Editing a nanobody against UPF0235 protein ENM57_03375

The target is UPF0235 protein ENM57_03375 from a Desulfurococcaceae archaeon.

Target sequence: MTLWVCAVSDDLRNKIMSIIMRNASESGEGVVVTIRVEEDGEEGLFVESDELVYRTPATIGSGRENAALVSFLARTLRIPSSRIDVVYGARERVKRIMISGIDLEELVLKLLRVIRLI

Starting nanobody, numbered sequentially along the chain: EVQLQESGGGLVQAGGSLRLSCAASGSPIFILNIGWYRQAPGKQREVVAVIKALGRIQYVDSVKGRFTISRDNAKNTVYLQMNSLKPEDTAVYYCNVVKSRSREPGEWGKGTLVTVSS

In silico complex, binder last:
């Protein structure tokens, strides 16, 4: 299902931005973002309640979900994978991802273009 | 692209108060790091106060306890409340997005003149 960005109201867009902000922190020369991973047949990044949720066919705990998440973010955000690291929660569902060389505003705007509505 | 417009300057006696406003359009302010700056005649522009997107606030030492930076996300406006004003606070005051490694400040506005008479 494809949802056009122009069909999303300013109010909904600001709410999504607010959720991203609550799951982000500045660290060193980049931003750390908190993402919960779920197993699903279709890969994507979503907002559920107050969380960012990455869905992947990879089995959680295998290490493959970390590689899938890093690869997904690199492709969709157009950021080299060398600047994306899982810094906490490698074996957990809730992970903290360091994205280097980006400020918070830029990351928020990039993520807004990646997040899918269910 | 965010646009910022300063207002609220004027002539005030030493010991008086003024509130400056920085109205934003084109972007919500809660994803931006916004600073107030000032430039006195013959001097370089200096940072006065910063409010970070995530809420952290910083002041230059010479204004601590006298100036308060705040924001109203609903009005998309950042404020600088200036109390106990001194003649050395006389300057043109500007607001702008804070410079970072991945972001230059926006174009400087005309600013708002604050004159503190003794």
């Amino acid at each position: 299902m494809t949802l056009w960005v122009c069909a999303v109201s300013d109010d909904l867009r600001n709410k999504i931005m607010s959720i991203i902000m609550r799951n982000a922190s500045e660290s060193g020369e980049g931003v750390v973002v908190t993402i919960r991973v779920e197993e699903d047949g279709e890969e994507g990044l979503f907002v559920e309640s107050d969380e960012l949720v990455y869905r992947t066919p990879a089995t959680i705990g295998s290490g493959r979900e970390n590689a899938a998440l890093v690869s997904f973010l690199a492709r969709t955000l157009r950021i080299p994978s060398s600047r994306i690291d899982v810094v906490y929660g490698a074996r957990e569902r809730v992970k903290r991802i360091m994205i280097s060389g980006i400020d918070l505003e830029e990351l928020v705007l990039k993520l807004l273009r990646v997040i899918r509505l269910i | 692209e965010v646009q910022l417009q300063e207002s609220g300057g004027g002539l005030v006696q030493a010991g008086g108060s003024l509130r400056l406003s920085c109205a934003a359009s084109g972007s919500p302010i809660f994803i931006l790091n916004i600073g107030w700056y000032r430039q006195a005649p013959g001097k370089q522009r200096e940072v006065v106060a910063v409010i970070k997107a995530l809420g952290r606030i910083q002041y230059v030492d010479s204004v601590k306890g006298r100036f308060t930076i705040s924001r109203d996300n609903a009005k998309n406006t950042v404020y600088l409340q200036m109390n106990s004003l001194k003649p050395e606070d006389t300057a043109v005051y500007y607001c702008n997005v804070v410079k970072s490694r991945s972001r230059e400040p926006g174009e400087w506005g005309k600013g708002t003149l604050v004159t503190v008479s003794s």

All structures and binding effects here are computed, and only experiments could confirm them.

1. We begin with Lys99Arg in the binder's CDR3 loop, where the lysine has no steady target contact. Predicted binding is much stronger, and this mutant becomes the parent, the design we edit next. Arg99 forms a salt bridge with target Glu105, perhaps helped by arginine's longer reach. Binder Ile31 gains contact with target Val108 and Leu109, and binder Asn33 hydrogen-bonds to target Glu26, while binder Ser102 loses its bond to target Asp103.

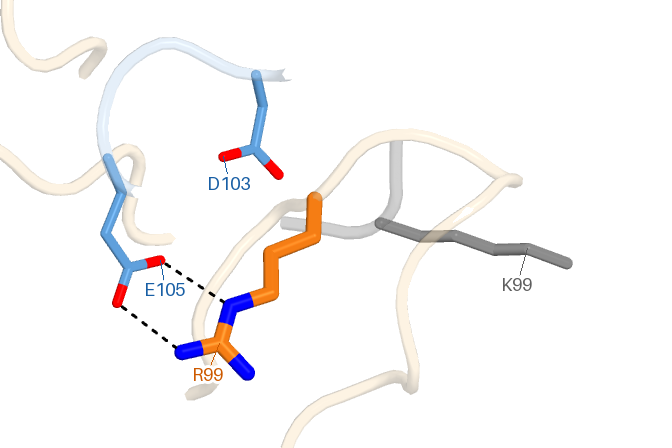
Lys99Arg beside target Asp103 and Glu105, with the old side chain gray, the new one orange and target residues blue. Only one of the repeated predictions is pictured each time, with dashes for its possible hydrogen bonds; only those that persist from model to model count as bonds in the text.

2. Next, Lys52Tyr in CDR2 comes with Arg99Ser, replacing residues that form salt bridges with target Glu26 and Glu105, respectively. The mutant ranks far worse, so we keep the parent. No reliable binding pose emerges. Removing positive charges that face acidic residues is a likely cause, though we cannot separate the edits.

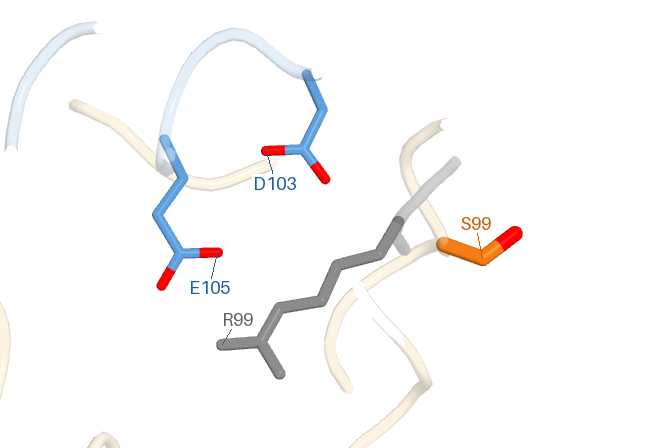
Arg99Ser overlaid on the parent's pose, near target Asp103 and Glu105.

3. Asn33Val in CDR1 is paired with Ser100Phe in CDR3. The asparagine hydrogen-bonds to target Glu26, and the serine grazes target Asp103. The predicted effect is strongly negative, and the binder's placement becomes uncertain. Either hydrophobic replacement may be a poor neighbour for a carboxylate.

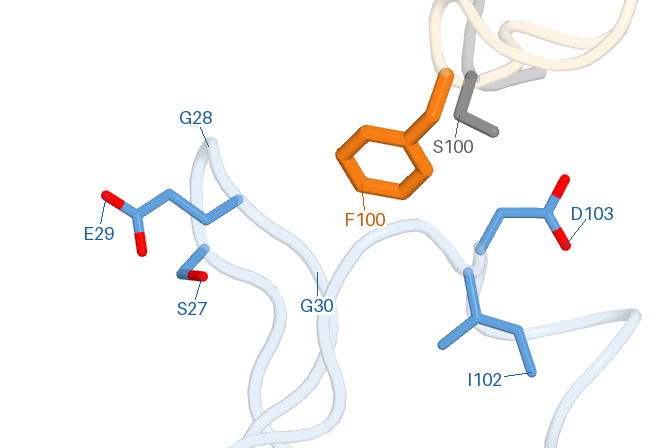
Ser100Phe with nearby target residues, including Glu29, Ile102 and Asp103.

4. Leu32Gly removes a CDR1 side chain that rests against target Glu105. This mutant is predicted to bind much worse. With no dependable pose, we can only infer that glycine gives up packing and loosens the loop.

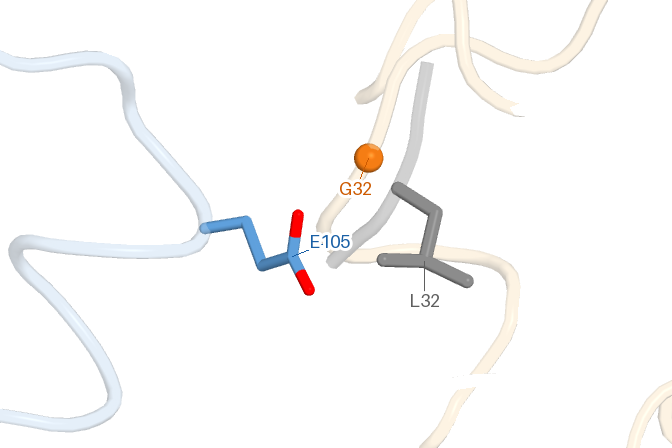
Leu32Gly overlaid on the parent's pose, beside target Glu105.

5. Arg103Glu reverses a CDR3 charge that forms salt bridges with target Asp103, Glu105 and Glu106. The modelled interface deteriorates sharply. The glutamate finds no lasting partner, and new contacts from binder Arg99 and Ser100 to target Asp103, and from binder Arg101 to target Gly101, do not compensate. This acidic patch probably favors a positive charge and repels a negative one.

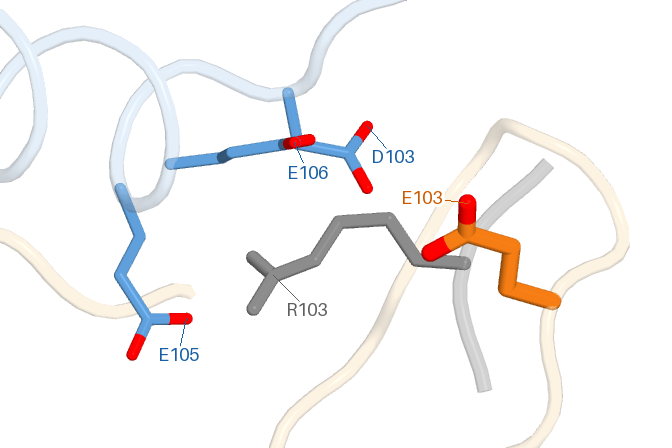
Arg103Glu with target Asp103, Glu105 and Glu106.

6. Phe30Trp enlarges a CDR1 ring lying against Asn14, Met17 and Met21 on a target helix. Predicted binding is weaker. Tryptophan keeps the first two partners but trades Met21 for Ser18, while binder Arg103 loses its salt bridge to target Glu105. The larger ring may fit this surface less well.

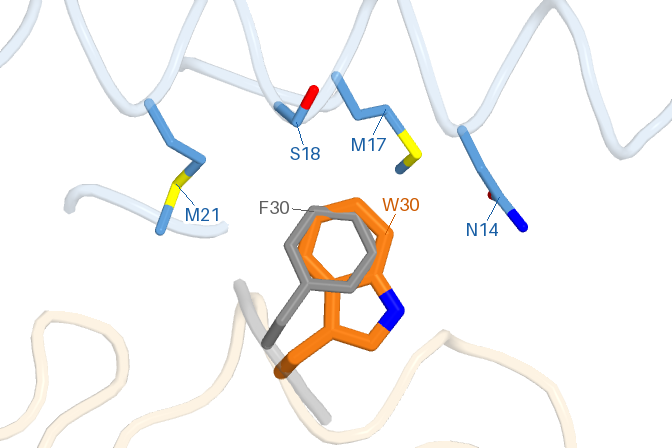
Phe30Trp with target Asn14, Met17, Ser18 and Met21.

7. Now take Ile31Val in CDR1 with Leu54Glu in CDR2. The isoleucine touches target Met17, Met21, Glu105, Val108 and Leu109; the leucine touches target Met21, Ser25 and Leu104. The pair ranks far worse and yields no trustworthy pose. Trimming one side chain and charging the other could each disrupt this largely hydrophobic contact.

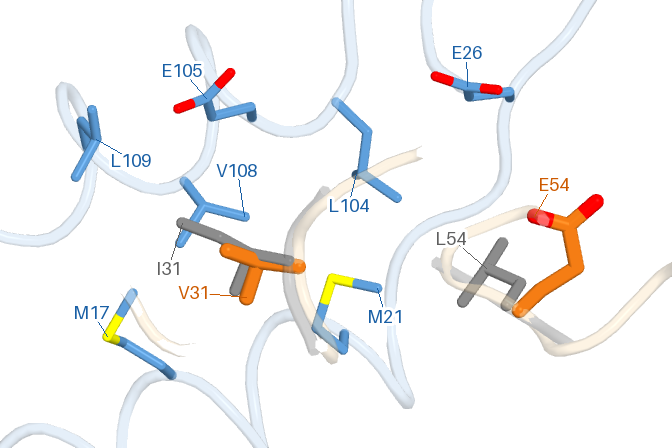
Ile31Val and Leu54Glu among target residues including Met17, Met21, Leu104, Val108 and Leu109.

8. Arg101Asp changes a CDR3 residue with no persistent target contact. Predicted binding is much weaker, and the complex cannot be modelled with confidence. Direct contacts do not explain this, although reversing a charge on a loop facing acidic residues may matter at longer range.

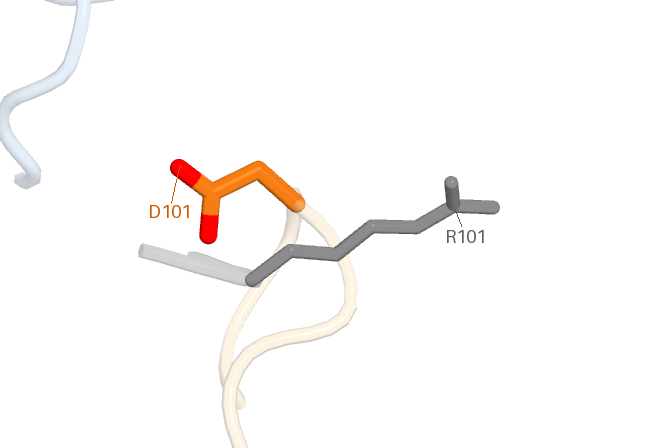
Arg101Asp overlaid on the parent's pose, with no target residue close enough to draw.

9. Arg103Ser puts a small, neutral residue in place of the arginine that pairs with target Asp103, Glu105 and Glu106. The predicted effect is negative. Serine makes no steady contact, and its neighbours gain the same contacts as with Arg103Glu. The milder penalty is consistent with losing attraction without adding repulsion.

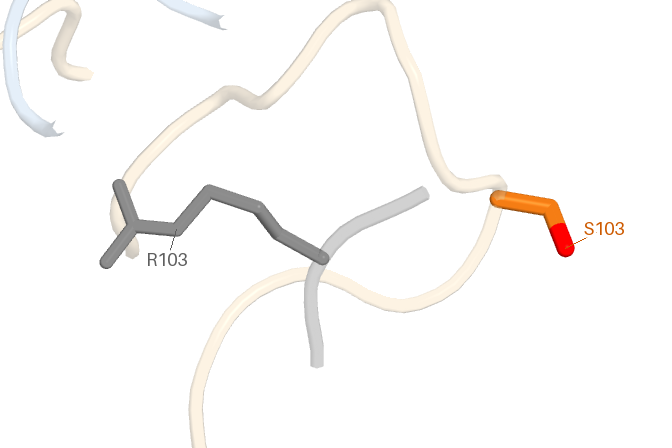
Arg103Ser with the parent overlaid on the new pose and no target residue within drawing range.

10. Ile29Val in CDR1 arrives with Ser102Arg in CDR3. The isoleucine has no regular target partner, and the serine only brushes target Gly101. This mutant is predicted to bind better, and both edits pass into the parent. Val29 still makes no steady contact, while Arg102 hydrogen-bonds to the backbone of target Gly101 and forms a salt bridge with target Glu106. Those bonds suggest an explanation, but this pair cannot establish either edit's share.

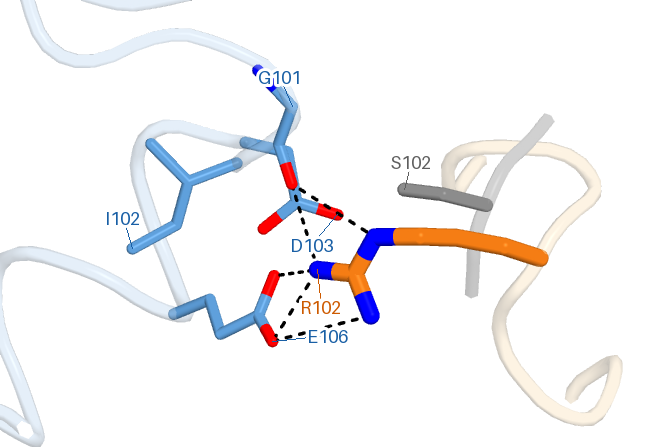
Ser102Arg with target Gly101, Ile102, Asp103 and Glu106.

11. Phe30Tyr is combined with Ala53Gly in CDR2. The phenylalanine now lies against target Asn14, Met17, Ser18 and Met21, and the alanine lightly touches target Met21 and Leu104. The modelled interface deteriorates greatly. Tyrosine retains only Met21, while glycine keeps alanine's faint contacts. Binder Ile31 loses target Leu109, and binder Arg102 approaches the like charge of target Arg83. The added hydroxyl, a looser CDR2, or both may shift the fit.

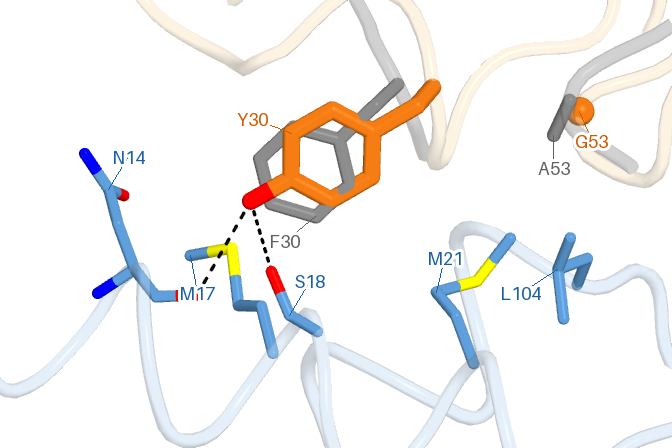
Phe30Tyr and Ala53Gly with target Asn14, Met17, Ser18, Met21 and Leu104.

12. Arg103Leu replaces an arginine that now bridges to target Asp103 and Glu105 and leans on Glu106. The mutant ranks far worse. Leucine has no stable contact, and binder Arg102 loses its bonds to target Gly101 and Glu106, although binder Ser27 gains a hydrogen bond to target Glu105. Hydrophobic bulk apparently cannot substitute for charge here.

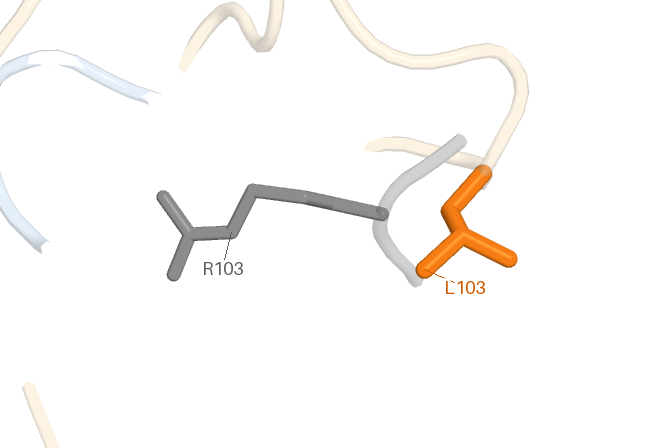
Arg103Leu with the parent overlaid on the new pose and no target residue near enough to show.

13. Arg102Gly removes the side chain at the position bonded to target Gly101 and Glu106. Predicted binding weakens. Glycine holds neither partner, though the backbone of binder Ser100 gains a hydrogen bond to target Asp103. Because binder Val29 remains, this supports a contribution from Arg102 itself.

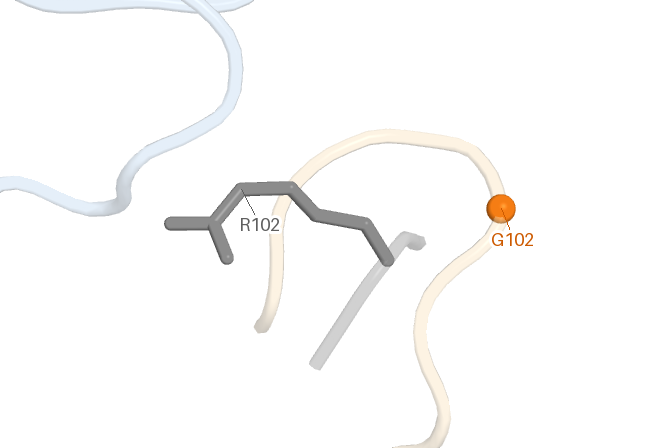
Arg102Gly with the parent overlaid on the new pose and no target residue close enough to draw.

14. Leu32His changes the CDR1 residue resting on target Glu105. The modelled interface improves, and this mutant becomes the parent. Histidine keeps that contact, binder Ser100 gains hydrogen bonds to target Asp103, and binder Arg102 settles against target Gly101. However, binder Arg99 loses its salt bridge, and binder Phe30 and Ile31 lose target Ser18 and Val108, respectively. A polar ring may suit the acidic neighbour while preserving bulk that glycine lacks.

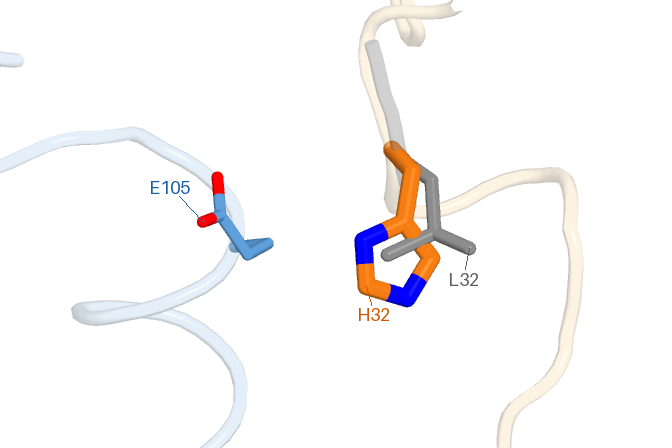
Leu32His beside target Glu105.

15. Arg102Pro replaces the arginine engaging target Gly101 and Glu106. This mutant is predicted to bind much worse, with no convincing pose. Proline removes the charge, as glycine does, and its restricted backbone may also distort CDR3.

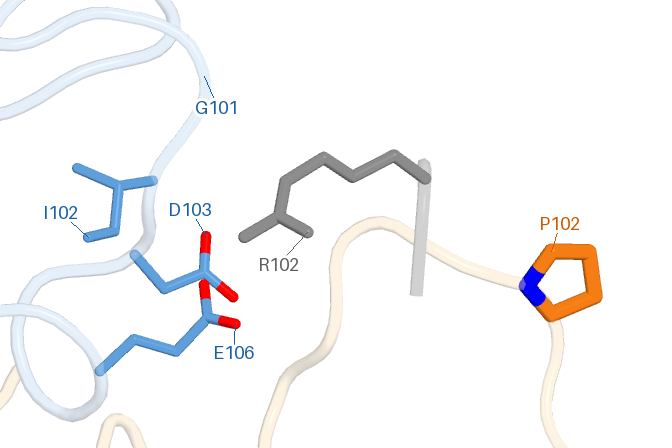
Arg102Pro overlaid on the parent's pose, near target Gly101, Ile102, Asp103 and Glu106.

16. Ala53Pro alters the CDR2 residue that skims target Met21 and Leu104. The predicted effect is strongly negative, and the binding geometry is left uncertain. Such light contacts explain little; proline may instead displace the binder's flanking Lys52 and Leu54.

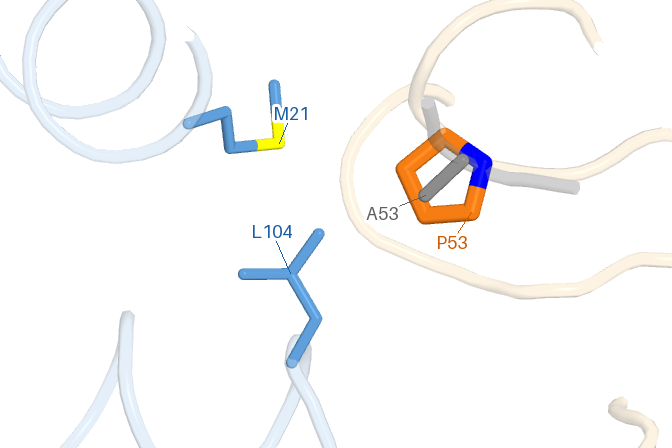
Ala53Pro with target Met21 and Leu104.

The best design overall is mutant 14, carrying Ile29Val, Leu32His, Lys99Arg and Ser102Arg. It ranks far better than the start, and its interface is predicted with confidence.

Final sequence: EVQLQESGGGLVQAGGSLRLSCAASGSPVFIHNIGWYRQAPGKQREVVAVIKALGRIQYVDSVKGRFTISRDNAKNTVYLQMNSLKPEDTAVYYCNVVRSRRREPGEWGKGTLVTVSS

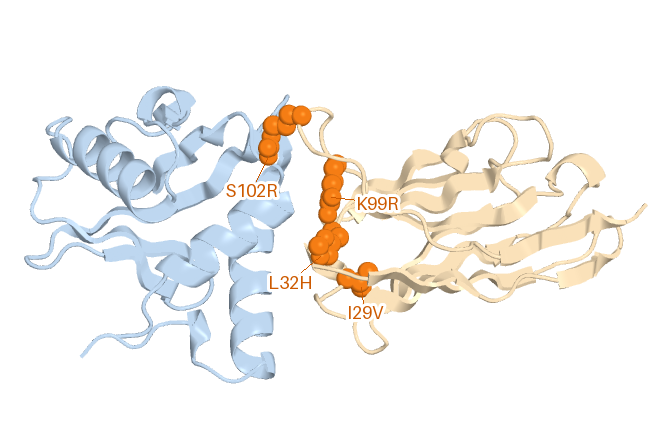
The final complex, with the target pale blue, the binder pale orange and side chains that differ from the start as orange spheres.

So what does this target want? The predictions favor hydrophobic side chains against its helices: binder Pro28, Phe30, Ile31 and Leu54 together cover target Met17, Met21, Leu104 and Leu109. At binder position 30, phenylalanine ranks above tryptophan.

They also favor positive and polar partners for the target's acids. Binder Arg102 and Arg103 engage the patch formed by target Asp103, Glu105 and Glu106, supported by binder Ser100 and His32, while binder Lys52 pairs with target Glu26. Arginine is favored over lysine at binder position 99, although its salt bridge is absent from the final model.

The predictions argue against replacing the arginines at binder positions 101 to 103, especially with the acidic, hydrophobic or proline substitutions tried there, and against glycine at 32 or proline at 53. Edits tried only in pairs, including Ile29Val, remain individually unresolved.